The target is a DUF892 family protein from Acidobacteriota.

Target sequence: MKWLSEDFKNLREMFVFELRMMLSAEEQLVRALPNLEVRATNEDLRNAIRSHLLETEGHVRRLEQILKEQKDVDPAITSIGPEKCKVMAALATETDEMITDARDAWVRDAGLIMDAQRVEHYEIASYGTLRQWARVLGMHGAADLLDKTLQEEVNADRLLTSIAEQVNPTAKVA

Starting minibinder sequence: MEELIEEVEELIEEAAEEYPDDPDLIYTAKRIFERILNDPEFGERALESLKETLEDLIEKARRS

The two are predicted to dock like this:
């Protein structure tokens, strides 16, 4: 079975394709975060979303750096890539629908944390894979950059779990 | 809006003074600032979010 609409010849082509997928995902997230912040009611959740904006732009920068390094080695390689990350677009759509459907502010916060953690786990899985592919491909600088982003996503997920421990009991009594 | 833009410009300079050993952080902040200014879909809300992020960073540095 063919992978998407591309014919990947080797792991490096798949690596570059997935890097561009994540670039789209992170750019979509940068655009979404300010609007998500204002929909949150719990102050710790609002602060977590707000502080993630700068981190997410940092993720974009690291991806661009890795992609530039790939282009320097093989100028044709960066023509491989998706137009848009469909997974992030679907998660954003589901989040908007959940926000619209949740009547109670505390229930809405619980749903926001759920969807935010879905995003984080998509990213954790993706960056974990990319880091290992970079290592196998001998791209140790890229692996270090991807590891840094992975650790930031893991930390964001842990913070969201901590906030959920306060939010979910409050949402129960709403 | 012009006042908010000027405030963010000043906050970026203040953050640069508080984080002299982290030029990457400051460059990233400048990048998102430019992105917000050049894309009308972001709007004033995104700029307020960046302002508050920078204020948090400056406060954190001054407490340490």
């Amino acid at each position: 079975m063919k992978w998407l609409s591309e014919d990947f010849k080797n792991l490096r082509e798949m690596f570059v394709f997935e890097l561009r997928m994540m670039l789209s995902a992170e750019e979509q997230l940068v655009r979404a975060l300010p609007n998500l912040e204002v929909r949150a009611t719990n102050e710790d959740l609002r602060n977590a979303i707000r502080s993630h904006l700068l981190e997410t732009e940092g993720h974009v920068r690291r991806l661009e750096q890795i992609l530039k390094e790939q282009k320097d080695v093989d100028p044709a390689i960066t023509s491989i890539g998706p137009e848009k990350c469909k997974v992030m677009a679907a998660l954003a759509t589901e989040t908007d629908e959940m926000i619209t459907d949740a009547r109670d502010a505390w229930v809405r916060d619980a749903g926001l944390i759920m969807d935010a953690q879905r995003v984080e786990h998509y990213e954790i899985a993706s960056y974990g894979t990319l880091r290992q592919w970079a290592r196998v491909l001998g791209m140790h600088g890229a692996a270090d950059l991807l590891d840094k982003t992975l650790q930031e996503e893991v930390n964001a997920d842990r913070l969201l779990t901590s906030i959920a421990e306060q939010v979910n009991p409050t949402a129960k009594v709403a | 809006m012009e006042e908010l833009i000027e405030e963010v410009e000043e906050l970026i300079e203040e953050a640069a003074e508080e984080y002299p050993d982290d030029p990457d952080l400051i460059y990233t902040a400048k990048r998102i600032f430019e992105r917000i200014l050049n894309d009308p879909e972001f709007g004033e809300r995104a700029l307020e979010s960046l302002k508050e992020t920078l204020e948090d960073l400056i406060e954190k540095a001054r407490r340490s």

All structures and binding outcomes described here are computed, and none has been measured.

The first variant carries F42N, in a binder loop where Phe42 rests against target Val30 and Arg31. The mutation is predicted to destabilize the complex severely, so the starting design remains the incumbent. No reliable binding arrangement emerges. A small polar amide probably cannot replace the ring's cover over the valine and the arginine's hydrocarbon stem.

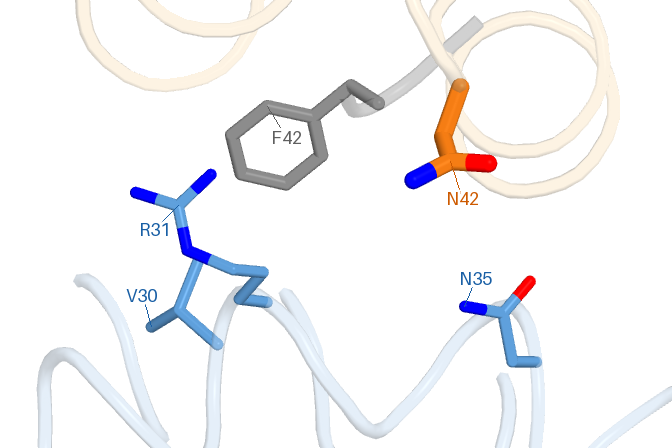
F42N overlaid on the earlier pose, with the old side chain gray, the new one orange, and target Val30, Arg31 and Asn35 blue. Here and below, any dashes link polar atoms that lie close in one sampled model; only those that persist from model to model count as bonds in the text.

I32R changes a residue in the binder's second helix that touches target Leu53 and Glu57. Predicted binding deteriorates sharply, and the incumbent stays. Arg32 keeps those neighbors, forms a salt bridge with Glu57 and hydrogen-bonds to the backbone of target Val30. However, binder Arg31 loses its packing and salt bridge with Glu57, suggesting that the new arginine competes for a partner already in use.

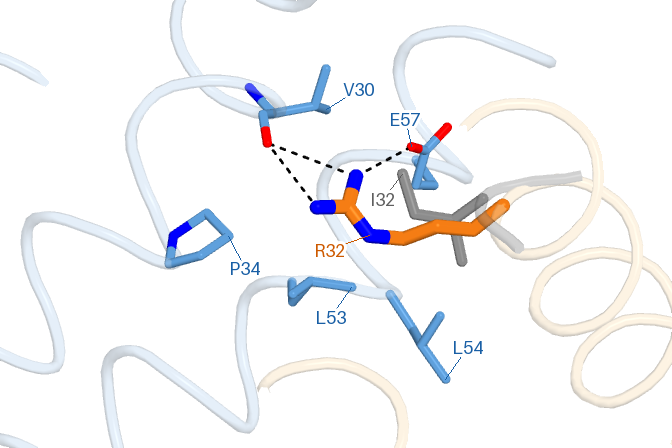
I32R beside target Val30, Leu53 and Glu57.

The next variant pairs I32Y with S49K. Binder Ile32 lies against target Leu53 and Glu57, while Ser49, in the third helix, touches target Pro34 and hydrogen-bonds to Glu37. The variant is expected to bind far less strongly and is dropped. Tyr32 adds contacts with target Val30 and Leu54. Lys49 lies against Pro34 and Glu37 without the hydrogen bond and brings positive charge near target Arg50, which loses its packing with binder Glu52. Crowding or repulsion could be responsible, but the mutations' effects cannot be separated.

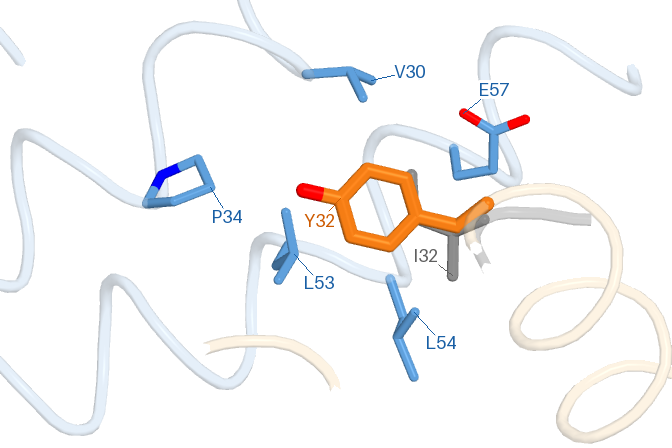
I32Y among target Val30, Leu53, Leu54 and Glu57.

Here R31N and F42L are examined together. Binder Arg31 forms salt bridges with target Glu57 and Glu64 and lies against target Arg61 despite their like charges; binder Phe42 covers Val30 and the target's own Arg31. Modelled binding is greatly diminished, and neither mutation is kept. The variant has no dependable placement. Lost charge pairing and a smaller nonpolar surface may each contribute.

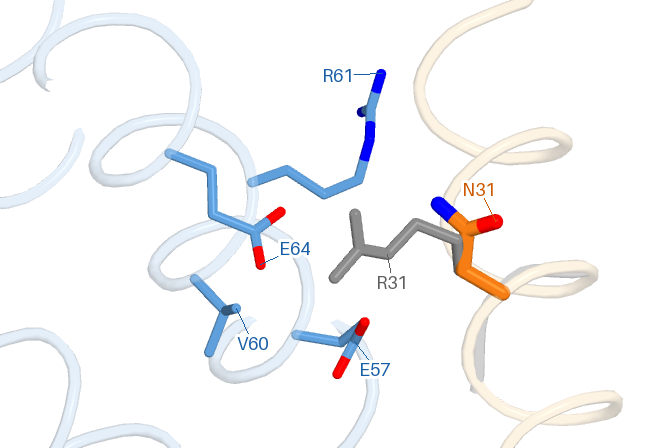
R31N overlaid on the earlier pose, near target Glu57, Arg61 and Glu64.

R35W replaces a second-helix arginine that forms a salt bridge with target Glu57. The computed outcome is a much less stable complex, leaving the incumbent in place. The new contacts are uncertain, but tryptophan cannot supply the positive charge, and its rigid ring may be hard to accommodate.

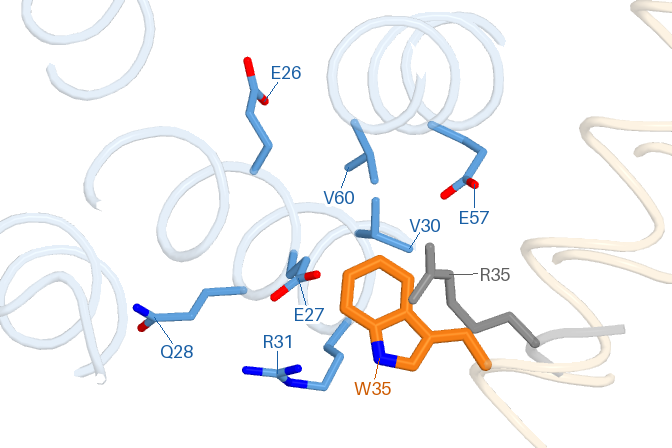
R35W with target Glu27, Val30, Arg31 and Glu57.

D24P alters a residue early in the binder's second helix, where Asp24 makes a salt bridge with target Arg61. For this variant, binding is predicted to deteriorate greatly, and it is set aside. No convincing complex forms in the model. Loss of the carboxylate is a likely cause, and proline may also constrain the backbone unfavorably.

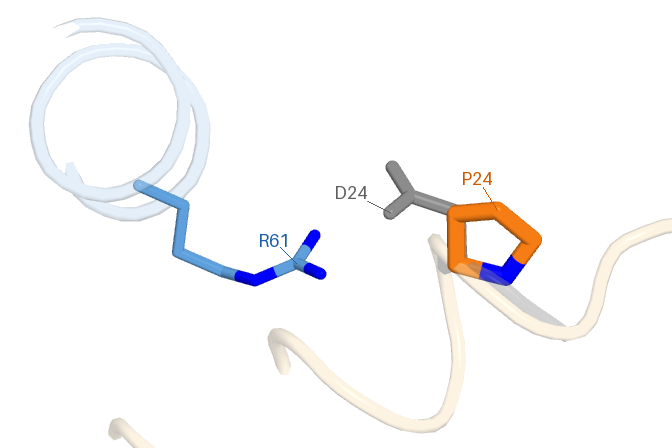
D24P overlaid on the earlier pose, beside target Arg61.

R31M puts a long, neutral side chain where binder Arg31 pairs with target Glu57 and Glu64 and leans on Arg61. The variant is predicted to bind much less strongly, so the incumbent holds. Its position on the target is unresolved. Methionine removes the like charge beside Arg61, but the salt bridges apparently matter more.

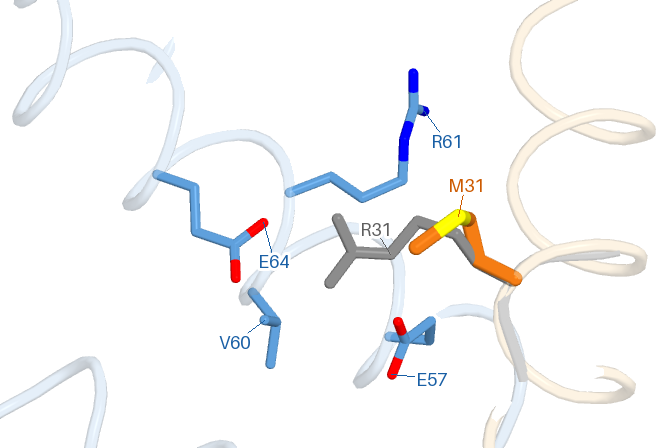
R31M overlaid on the earlier pose, facing target Glu57, Arg61 and Glu64.

Next, T28S removes a methyl group from the binder's second helix, where Thr28 touches target Leu54, Glu57 and Arg61 and hydrogen-bonds to that arginine. Predicted binding is enhanced, and this variant becomes the incumbent. Ser28 still meets Leu54 and Glu57 but loses Arg61 in this model, while binder Arg35 gains contact with target Val30. The smaller side chain may let the helix settle more comfortably, though the contacts alone do not explain the gain.

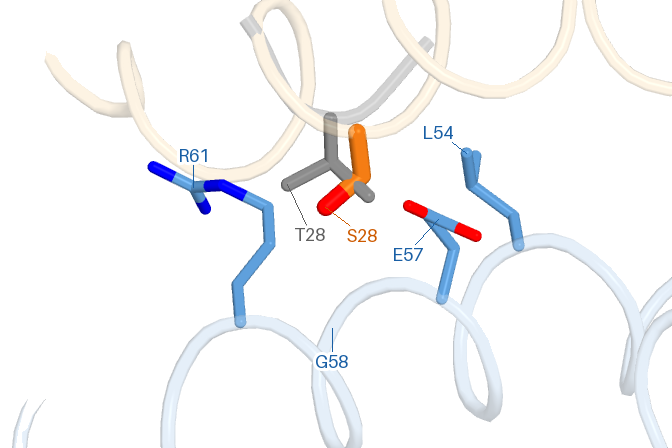
T28S against target Leu54, Glu57, Gly58 and Arg61.

S28N changes the same binder position, now a serine against target Leu54 and Glu57. The mutation strongly destabilizes the modelled complex, and Ser28 is retained. No trustworthy contacts can be assigned. With serine ahead of both threonine and asparagine, space here appears limited.

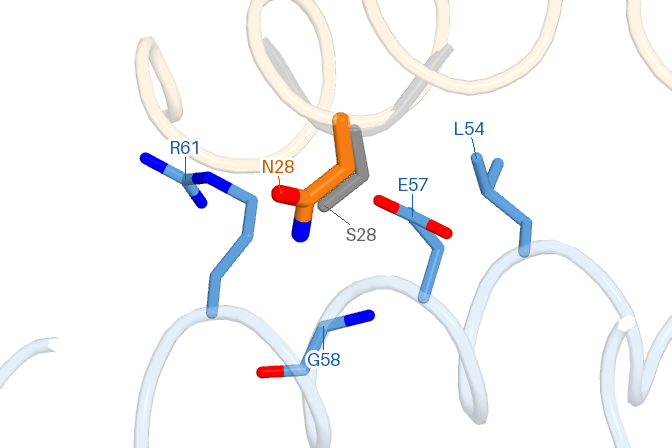
S28N overlaid on the earlier pose, near target Leu54, Glu57 and Arg61.

D24N neutralizes binder Asp24, which in the incumbent holds target Arg61 through a salt bridge and a backbone hydrogen bond. Binding is expected to deteriorate steeply, and the mutation is discarded. The binder finds no well-defined position. Because asparagine has nearly the shape of aspartate, this result and D24P together point to the negative charge as the important feature.

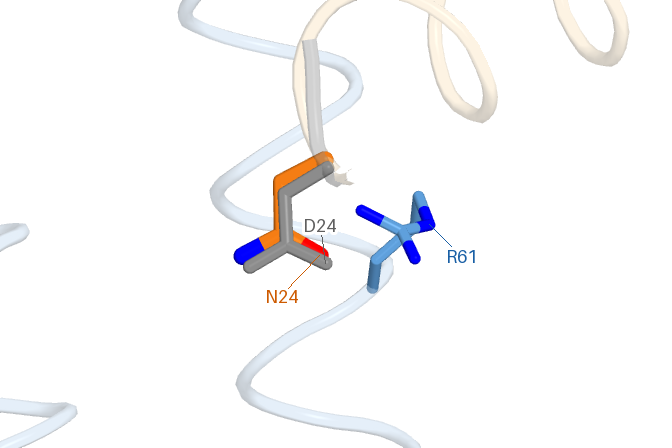
D24N overlaid on the earlier pose, next to target Arg61.

S49E introduces an acid where binder Ser49 hydrogen-bonds to target Glu37. This variant is computed to bind far less strongly and is not carried forward. Its binding geometry is unclear, but a longer, negative side chain would plausibly trade the hydrogen bond for repulsion from Glu37.

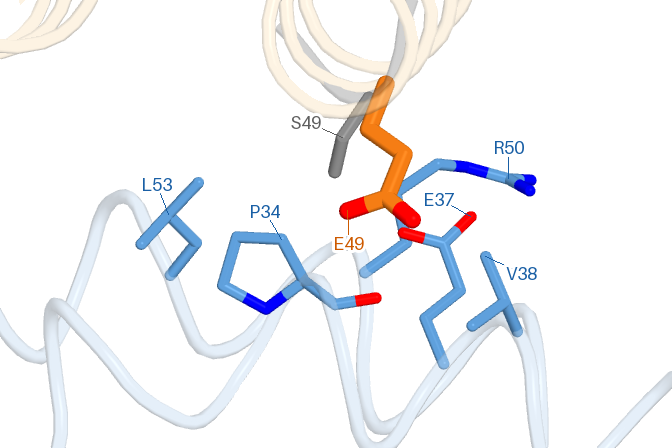
S49E overlaid on the earlier pose, with target Pro34, Glu37 and Arg50.

R31E reverses the charge of binder Arg31, the partner of target Glu57 and Glu64 and neighbor of Arg61. Predicted binding is heavily diminished, and the incumbent is unchanged. No credible docking results. Repulsion from the target glutamates probably outweighs any attraction to Arg61, and the neutral replacements likewise suggest a need for positive charge.

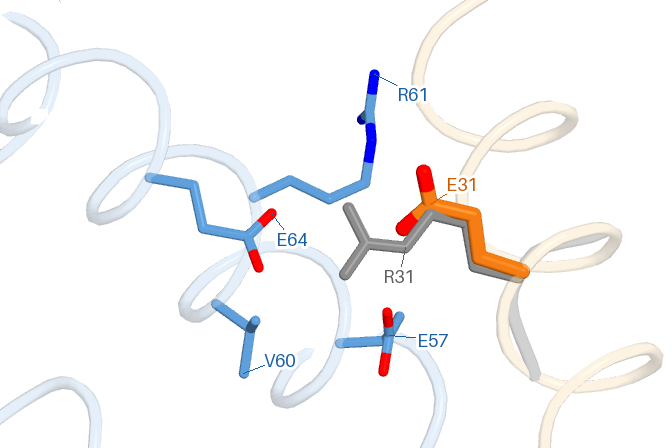
R31E overlaid on the earlier pose, beside target Glu57, Arg61 and Glu64.

I32S and R35H come together in the second helix. Binder Ile32 contacts target Leu53, Leu54 and Glu57, while binder Arg35 forms salt bridges with target Glu27 and Glu57 and touches Val30. The pair is predicted to destabilize the complex greatly and is rejected. The model leaves the interface undetermined. Serine gives up nonpolar surface and histidine is shorter than arginine and mostly neutral, so either could be to blame.

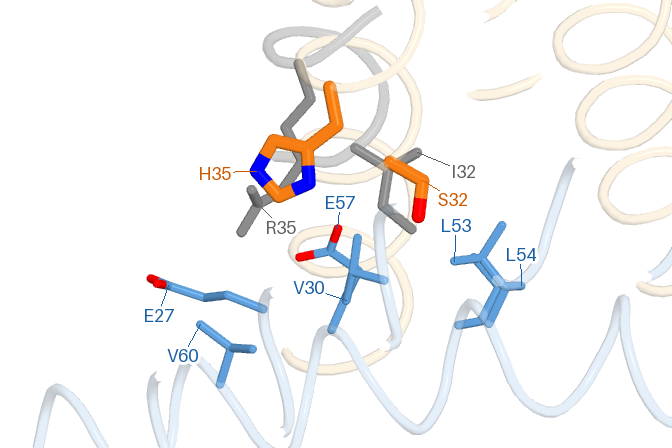
R35H and I32S with target Glu27, Val30, Leu53, Leu54 and Glu57.

Y27P replaces a second-helix tyrosine that rests on target Arg61. Computed binding deteriorates, though less drastically than in the earlier losses, and Tyr27 stays. Pro27 still touches Arg61, but that target residue loses its backbone hydrogen bond with binder Asp24 and its packing with binder Arg31. Binder Ile32 also parts from target Leu54, while binder Ser49 gains contact with target Arg50. These scattered changes suggest that proline distorts or shifts the helix.

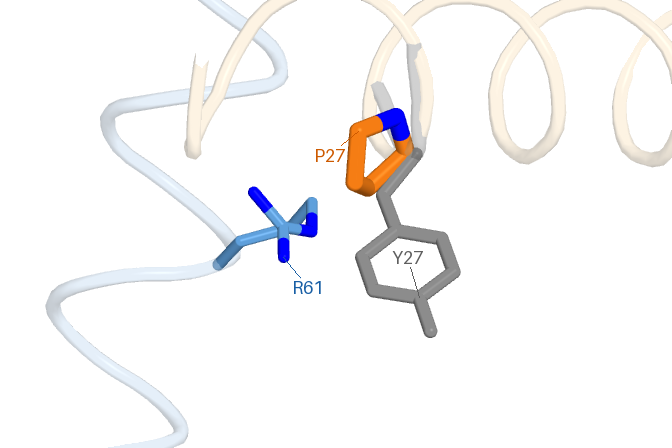
Y27P alongside target Arg61.

R45T and T53I both alter the binder's third helix. In the incumbent, Arg45 hydrogen-bonds to target Asn35 and Thr53 touches target Leu54. The variant is predicted to bind more strongly and becomes the incumbent, carrying T28S with it. Thr45 sits against target Pro34 and Val38, and Ile53 against target Arg50 and Leu53. A better match to these nonpolar surfaces, including the arginine's stem, is a plausible reason, but neither mutation can be credited alone.

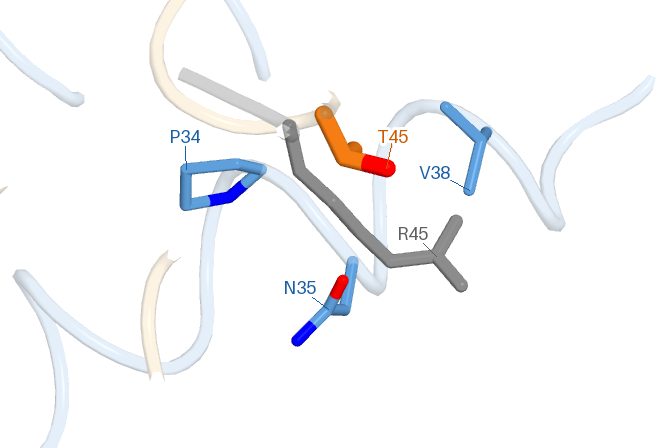
R45T near target Pro34, Asn35 and Val38.

Here R35E is examined, at the binder arginine that pairs with target Glu57. Modelled binding is sharply diminished, so Arg35 is kept. Glu35 places its negative charge close to Glu57. Turning attraction into repulsion likely explains the loss, consistent with the other variants that remove this arginine.

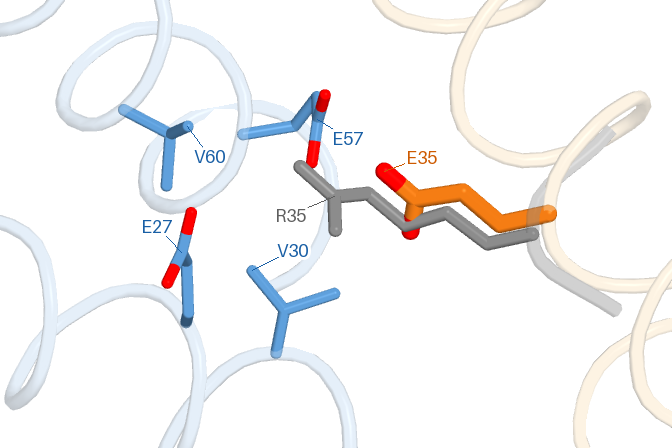
R35E facing target Glu27, Val30 and Glu57.

S49D puts a short acid in place of binder Ser49, the hydrogen-bond partner of target Glu37. The predicted complex is far less stable, and the incumbent stands. Asp49 touches target Arg50 but lies near the like-charged Glu37, without the hydrogen bond. Binder Ile32 loses target Leu54, and although binder Glu52 is no longer close to Glu37, that relief seems insufficient. As with S49E, an acid appears poorly suited to this spot.

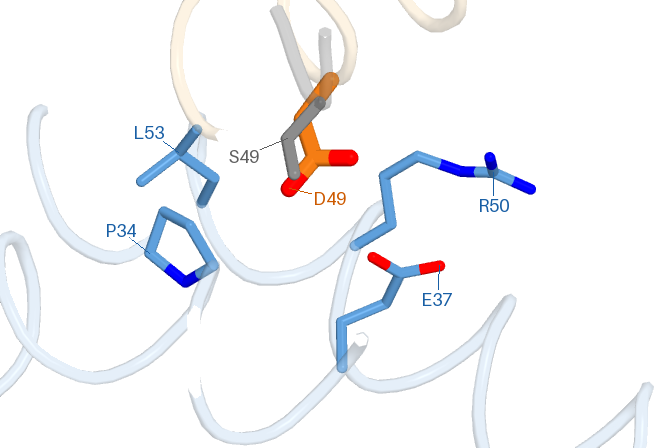
S49D among target Pro34, Glu37, Arg50 and Leu53.

I32V trims a carbon from binder Ile32, which lies against target Leu53, Leu54 and Glu57. For this variant, predicted binding improves, making it the incumbent. Val32 preserves all those contacts, and binder Ala29 now reaches Leu54. A compact nonpolar side chain probably lets the helix approach more closely while still covering the leucines.

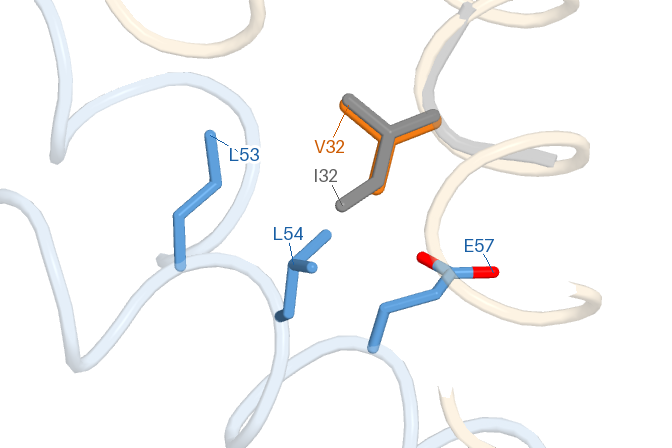
I32V against target Leu53, Leu54 and Glu57.

The best design overall combines T28S, I32V, R45T and T53I. It is predicted to bind far better than the starting design, and its interface is modelled with confidence.

Final sequence: MEELIEEVEELIEEAAEEYPDDPDLIYSAKRVFERILNDPEFGETALESLKEILEDLIEKARRS

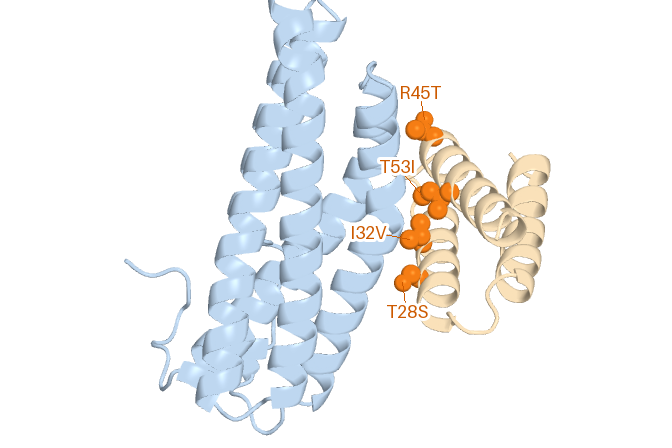
The whole final complex, with the target pale blue, the binder pale orange and the side chains that differ from the start as orange spheres.

The predictions favor a binder whose second helix combines matched charges with compact packing residues. Binder Asp24 supplies a negative charge for target Arg61, binder Arg31 a positive one for target Glu57 and Glu64, and binder Arg35 another for Glu57. Between them, a small serine is preferred at position 28, where it hydrogen-bonds to Arg61 in the final model, and a nonpolar valine at 32, over target Leu53 and Leu54. Binder Leu25 and Ala29 also touch Leu54, though neither is varied.

In the loop, the predictions favor keeping aromatic Phe42 over target Val30 and Arg31, an arginine that also pairs with the untested binder Asp39 and Glu41. In the third helix they favor a small, neutral Ser49 to hydrogen-bond with target Glu37, along with Thr45 on target Pro34 and Val38 and Ile53 on target Arg50, Leu53 and Leu54. Thr45 and Ile53 are supported only as a pair. On the binder, the predictions argue against removing the charges at 24, 31 or 35, enlarging 28 or 32, placing a charge at 49, putting a small polar residue at 42, or introducing proline into the second helix.